The target is a DUF211 domain-containing protein from unclassified Candidatus Bathyarchaeota.

Target sequence: MGKQRPQLSKVVLDVLKPHRPSVVELGKALSQLPGVLSINITLGEVDVDTESVKITIEGNGLNYEEIEKTIKRFGAAIHSIDEVIYS

Starting nanobody, numbered sequentially along the chain: QVQLQESGGGLVQAGGSLRLSCAASGSTSSITVMGWYRQAPGKEREFVAAIILNGGASYADSVKGRFTISRDNAKNTVYLQMNSLKPEDTAVYYCAVKNFRGSGPSYWGQGTQVTVSS

Backbone model:
Amino acid sequence: MGKQRPQLSKVVLDVLKPHRPSVVELGKALSQLPGVLSINITLGEVDVDTESVKITIEGNGLNYEEIEKTIKRFGAAIHSIDEVIYS
Amino acid sequence: QVQLQESGGGLVQAGGSLRLSCAASGSTSSITVMGWYRQAPGKEREFVAAIILNGGASYADSVKGRFTISRDNAKNTVYLQMNSLKPEDTAVYYCAVKNFRGSGPSYWGQGTQVTVSS
Repeated sequence: MGKQRPQLSKVVLDVLKPHRPSVVELGKALSQLPGVLSINITLGEVDVDTESVKITIEGNGLNYEEIEKTIKRFGAAIHSIDEVIYS
Repeated sequence: QVQLQESGGGLVQAGGSLRLSCAASGSTSSITVMGWYRQAPGKEREFVAAIILNGGASYADSVKGRFTISRDNAKNTVYLQMNSLKPEDTAVYYCAVKNFRGSGPSYWGQGTQVTVSS
């Protein structure tokens, strides 16, 4: 019985987004990506022009490129990757 | 340090259009948001529009559908296309920028006057 290679199972992102589309719409879009089991989006600072969010994505075999593409499609900028887990 | 140079203000008839420009120079690599604010006589400065680097735009309700913000990343320049101008749009328009962290703009331009006659 051989061991499988670890795959991306968790990522935590610090993100700046426009007010629309909402965190609900962003969460729905992210939840539809392959391998995603859970999405948590926590609203941080809300300014007149933008809002910051912490996005936690957990799953099996997550595709970071697709996650990044989806976030950018919503007009957001990813400031940092604060946590990654391969398992 | 960031320097902001605004242009495009002036006097325009109601219903007309103007295009404002703001070029950023200096230490621009940390700029994440560029935008426009305005201040009419006797009023507080208010948000007009902003755009995130490689991202989406936000607009105040009072200008939505009439104003369009855009950005030329190669020139570090933001534009505000103002259509269907109203006398209520009369104000000094300020370019503003901020980096990713912090609330509100970090740097401001000197302002450009927009006057809309009825």

All structures and outcomes here are computed predictions, untested by experiment.

Round 1 puts leucine in place of Phe100 in CDR3, and the design ranks lower. The phenyl ring lies against the target's Asp14, Val15, Leu16 and His79, whereas the leucine variant has no reliable pose. Leucine may cover this patch less well despite being hydrophobic. The starting design remains the template for further replacements.

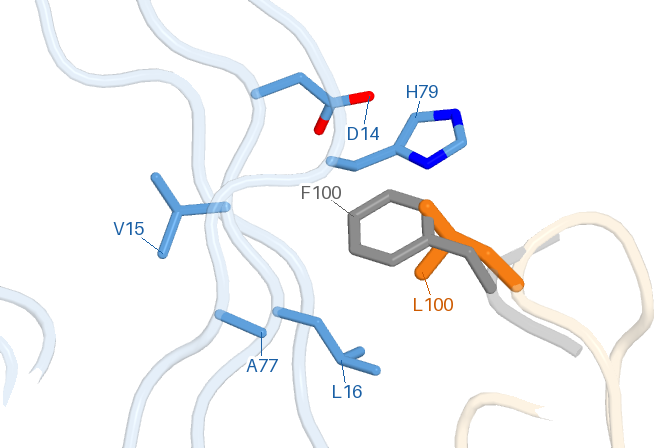
Leucine in place of Phe100 near target Asp14, Val15, Leu16 and His79, with the old side chain gray, the new one orange and target residues blue. These views use one predicted model apiece and draw its polar contacts as dashes; only those that persist from model to model count as bonds in the text.

Round 2 tries glutamate in place of Val33 in CDR1, which is predicted to be deleterious. Valine only grazes the target's Leu16, Asp49 and Thr50, and with glutamate the binder cannot be placed with confidence. A negative charge so near that aspartate is a plausible cause.

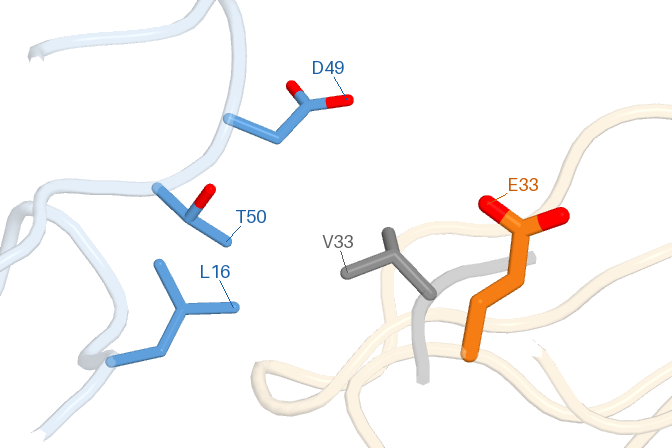
Glutamate in place of Val33, with target Leu16, Asp49 and Thr50.

In round 3, with serine in place of Ala50 in CDR2, computed binding goes up sharply. Alanine simply rests against the target's Asp49; serine keeps that contact and adds a hydrogen bond. The binder's Ile52 also reaches target Ala77. A small hydroxyl group probably gives the carboxylate a partner without crowding it. Ser50 enters the template.

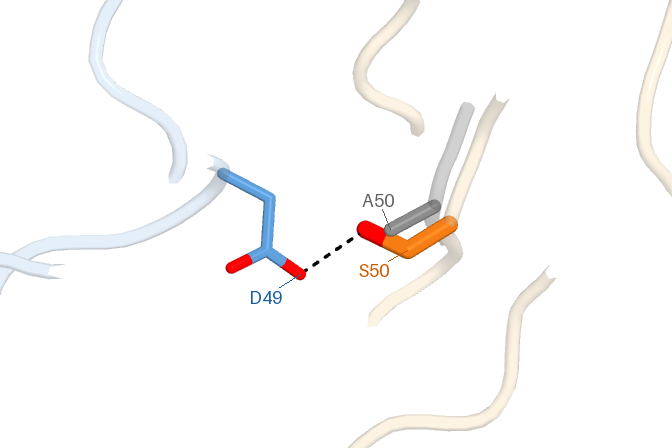
Serine in place of Ala50, with target Asp49.

Round 4 combines glutamine in place of Phe100 with asparagine in place of Ser103, both in CDR3, and is predicted to be neutral. Glutamine keeps none of the ring's contacts steadily, and binder Ile52 loses target Ala77. Asparagine makes a backbone hydrogen bond to target Asp47, which serine only brushes. Gain and loss may cancel, so the ring is not indispensable in every setting. Neither replacement is kept.

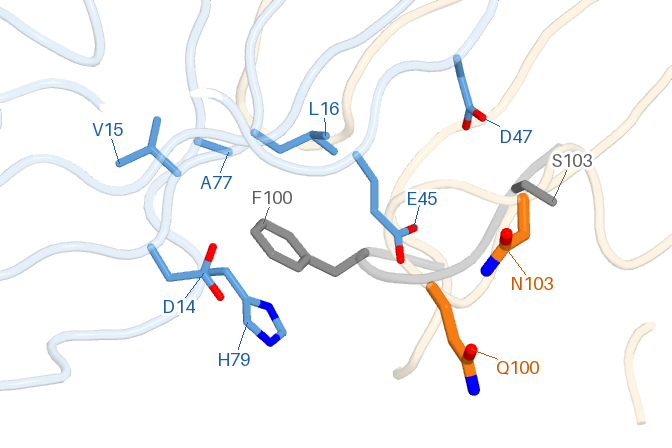
Glutamine in place of Phe100 and asparagine in place of Ser103, with target Asp14, Leu16, Asp47 and His79.

Round 5, tyrosine in place of Ser50, gives a far poorer predicted binder. Serine's hydrogen bond to target Asp49 gives way to an uncertain pose. Tyrosine also has a hydroxyl, but its ring is probably too large for a space that accepts alanine and serine.

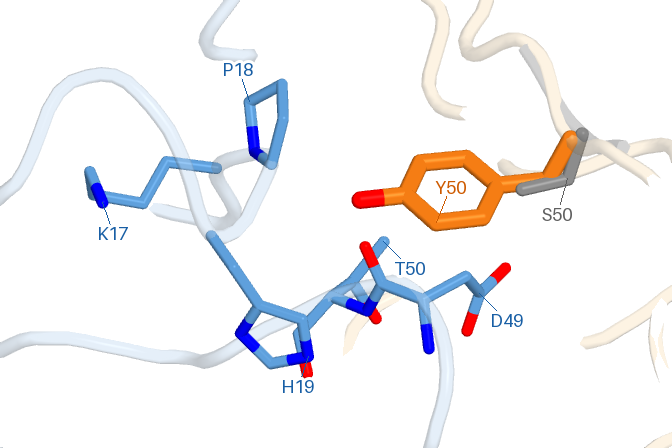
Tyrosine in place of Ser50, laid onto the earlier design's pose, with target Pro18, Asp49 and Thr50.

Round 6 introduces methionine in place of Ile52 in CDR2 and phenylalanine in place of Gly104 in CDR3. The modelled interaction gets much weaker. In the template, isoleucine nestles against the target's Leu16, Lys17, Pro18, Thr50 and Ala77, while the glycine backbone hydrogen-bonds to target Asp47. The variant has no dependable pose, and either replacement could be responsible.

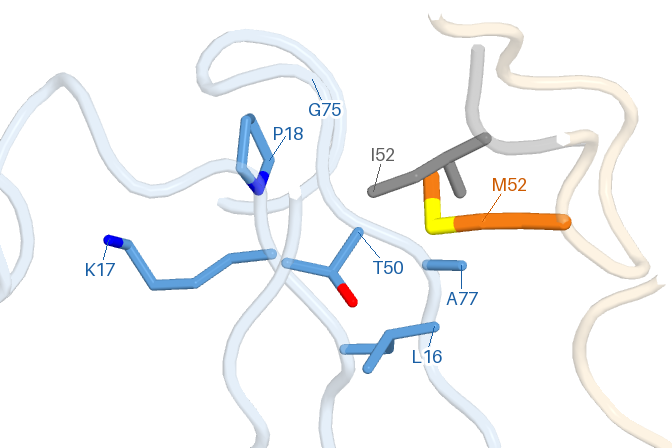
Methionine in place of Ile52, with target Leu16, Lys17, Pro18 and Thr50.

With proline in place of Ala57 in CDR2, round 7 ranks higher. Alanine has no lasting target contact, proline only just meets target Pro18, and binder Ile52 loses target Ala77. These contacts do not explain the gain. Proline may stiffen the backbone between the binder's Gly56 and Ser58, which hydrogen-bond to target Gly75 and Asp49 respectively. Pro57 is carried forward.

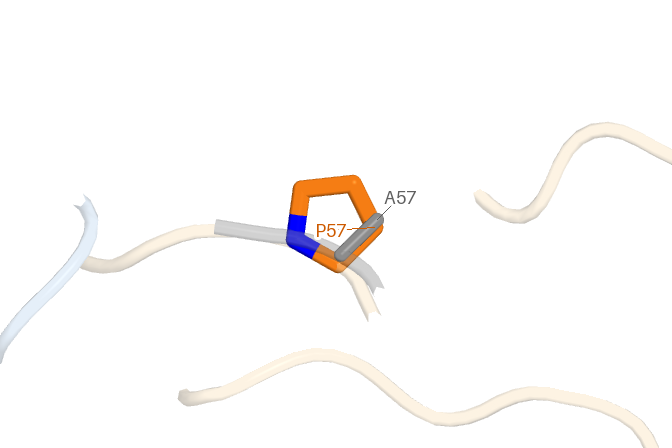
Proline in place of Ala57, with no target residue close enough to be drawn.

Round 8 pairs leucine in place of Ile52 with tyrosine in place of Phe100, and computed binding goes down steeply. Leucine still meets the target's Leu16, Pro18 and Thr50 but loses Lys17. Tyrosine makes no persistent contact with the patch that phenylalanine covers. Both replacements look conservative, yet both shed contacts, and their effects cannot be separated.

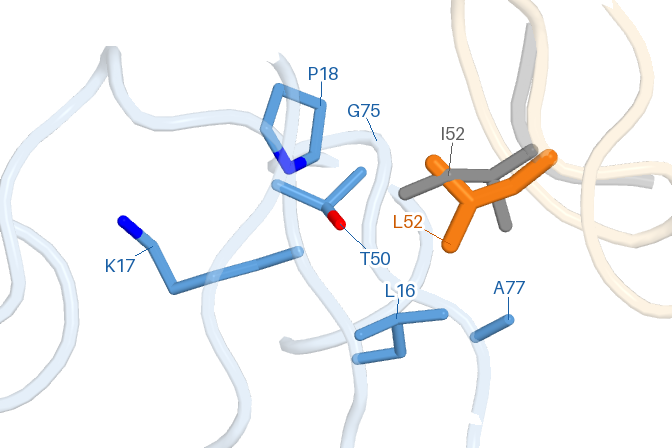
Leucine in place of Ile52, with target Leu16, Lys17, Pro18 and Thr50.

In round 9, methionine in place of Arg101 in CDR3 leaves the ranking about level. Arginine skims target Glu45, while methionine settles against the target's Leu16, Ser52 and His79. However, binder Phe100 loses target Val15, and binder Gly102 loses its backbone hydrogen bond to target Glu45. The loop seems to trade one set of contacts for another, and the template keeps arginine.

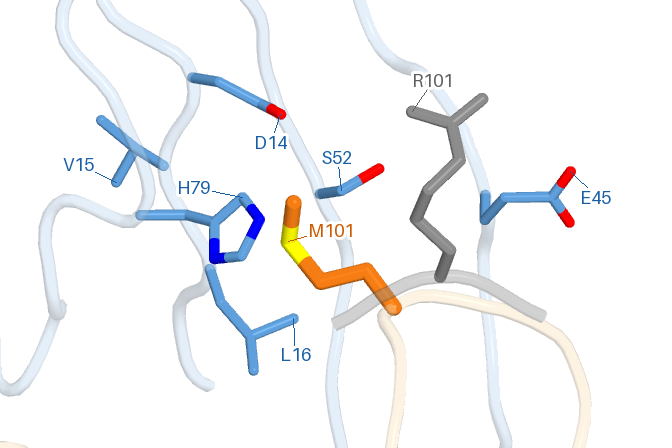
Methionine in place of Arg101, with target Leu16, Glu45, Ser52 and His79.

Round 10 places aspartate at both Ser50 in CDR2 and Lys98 in CDR3, and is predicted to be strongly deleterious. The template's lysine forms salt bridges with target Asp47 and Asp49 and hydrogen-bonds to target Thr50, while its serine also engages Asp49. The variant finds no reliable pose. Repulsion from this acidic loop is the likely reason, though each replacement's share is unknown.

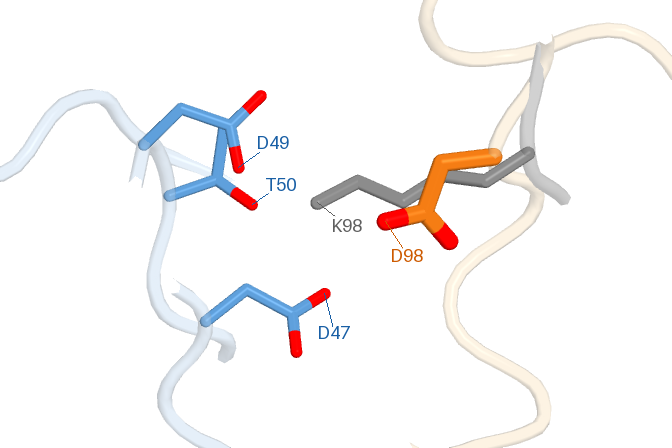
Aspartate in place of Lys98, laid onto the earlier design's pose, with target Asp47, Asp49 and Thr50.

Round 11 has serine in place of Thr32 in CDR1 and glycine in place of Asn54 in CDR2, and yields a better predicted binder. Before and after, binder position 32 lightly touches target Leu16, and position 54 grazes target Ala76 and Ala77. The contacts therefore offer no explanation, although smaller residues might let the loops settle more easily. Both join the template.

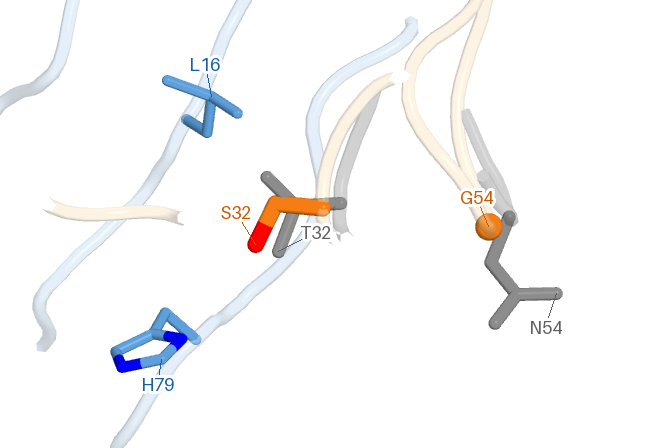
Serine in place of Thr32 and glycine in place of Asn54, with target Leu16 and His79.

In round 12, threonine returns in place of Ser32, with tyrosine in place of Gly54, and the modelled interaction gets weaker. Threonine sits more firmly on target Leu16 than serine does. Tyrosine, for all its size, only brushes target Ala76 and misses Ala77, and binder Phe100 loses its contact with target Ser52. Added bulk at either position may shift the neighbouring loops.

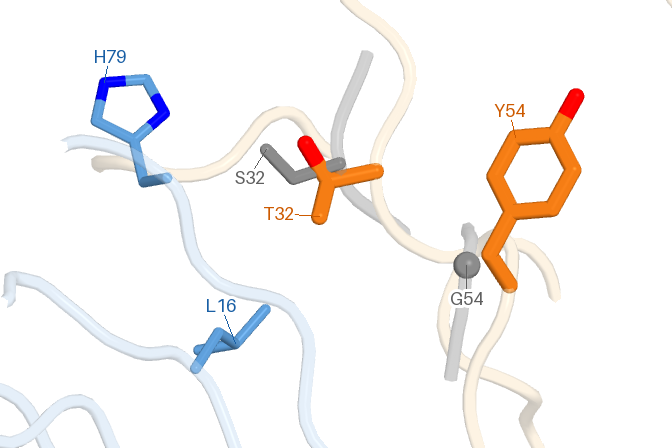
Threonine in place of Ser32 and tyrosine in place of Gly54, with target Leu16 and His79.

Round 13, leucine in place of Ser32 and arginine in place of Gly104, ranks far lower. Leucine rests on target His79, where serine merely grazes Leu16. Arginine loses glycine's backbone hydrogen bond to target Asp47 and finds no steady partner despite its complementary charge. Binder Phe100 also lifts off the target's Asp14, Val15 and Leu16. One or both larger side chains may be displacing CDR3.

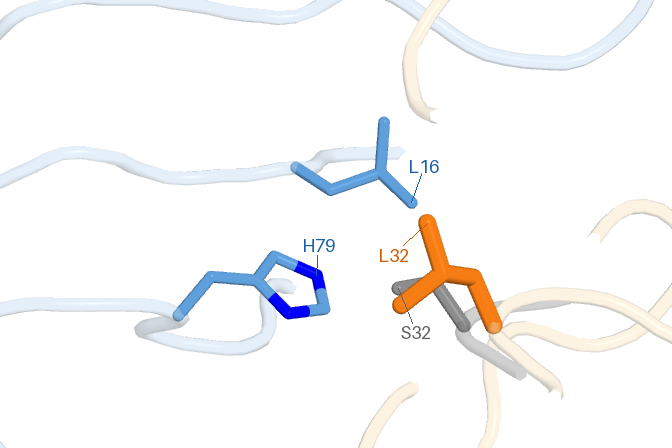
Leucine in place of Ser32, with target Leu16 and His79.

Round 14 tests threonine in place of Gly56 in CDR2, and computed binding goes down by a wide margin. The backbone-to-backbone hydrogen bond with target Gly75 survives, and threonine adds packing against target Pro18 and Gly75. Contacts alone do not account for the drop; the loop may need a backbone shape that glycine adopts more easily.

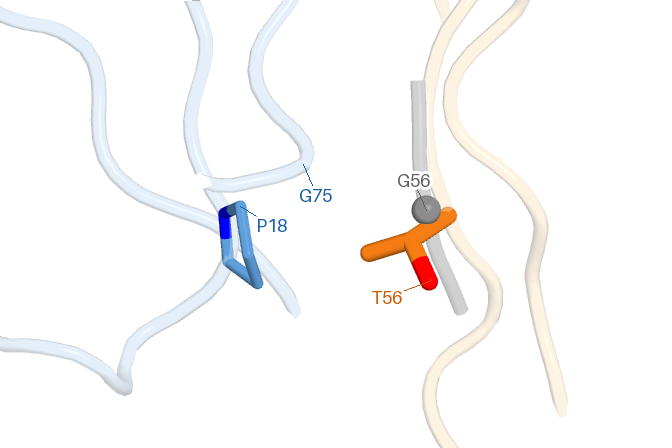
Threonine in place of Gly56, with target Pro18 and Gly75.

In round 15, lysine in place of Ser103 is predicted to be neutral. Serine brushes target Asp47, and lysine brushes both Asp47 and Glu45 without forming a salt bridge. A positive charge that is merely near acidic residues seems to add little. Serine stays.

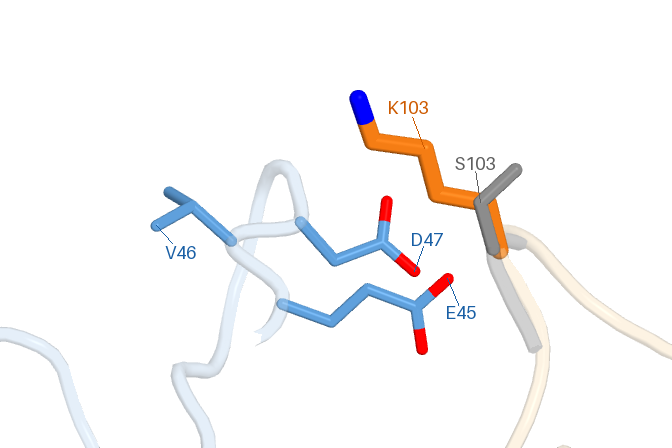
Lysine in place of Ser103, with target Glu45, Val46 and Asp47.

Round 16 puts isoleucine in place of Gly54, and the design ranks lower. Glycine's glancing contact with target Ala76 and Ala77 becomes real packing on Ala77, and the binder's framework Tyr37 reaches target Val48. Binder Phe100, however, loses target Ser52, as it does in round 12. With no other replacement present, this suggests that glycine's small size or flexibility matters more here than extra packing.

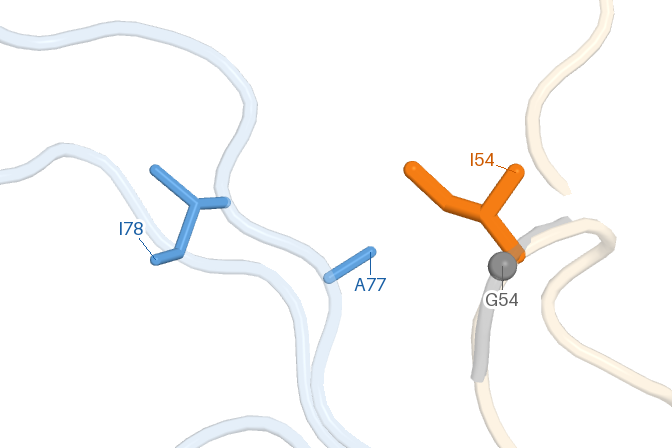
Isoleucine in place of Gly54, with target Ala77 and Ile78.

The best design is the template from round 11, carrying Ser32, Ser50, Gly54 and Pro57. It ranks far higher than the start, and its interface is predicted with confidence.

Final sequence: QVQLQESGGGLVQAGGSLRLSCAASGSTSSISVMGWYRQAPGKEREFVASIILGGGPSYADSVKGRFTISRDNAKNTVYLQMNSLKPEDTAVYYCAVKNFRGSGPSYWGQGTQVTVSS

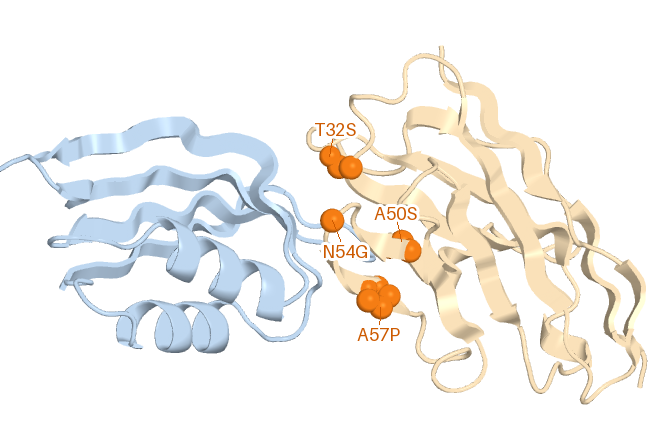
The whole final complex, with the target pale blue, the binder pale orange and the side chains that differ from the start as orange spheres.

The predictions favor a binder that surrounds the target's acidic Asp47–Asp49 loop with complementary groups. Binder Lys98 supplies the salt bridges, and a small hydroxyl at position 50 hydrogen-bonds to Asp49, giving the largest gain seen. Binder Ser58 hydrogen-bonds to that aspartate's backbone, and framework Phe47 lies against target Val48 and Asp49.

Around the target's Leu16, the favored side chains are a branched, hydrophobic Ile52 and an aromatic Phe100, although glutamine at 100 is tolerated alongside Asn103. Binder Arg101 forms a salt bridge with target Asp14 in the final model, but positions 101 and 103 both accept replacements with little effect. The binder's Gly56, Gly102 and Gly104 use their backbones to hydrogen-bond to target Gly75, Glu45 and Asp47 respectively. The predictions also favor proline at 57 and small residues at 32 and 54.

They disfavor acidic side chains facing the target's aspartates, a large ring at binder position 50, and bulk in place of Gly54 or Gly56, even when it adds contacts. Larger residues at 32 and 104 and substitutes for Ile52 also fare poorly, though these are tested only in combination with other replacements.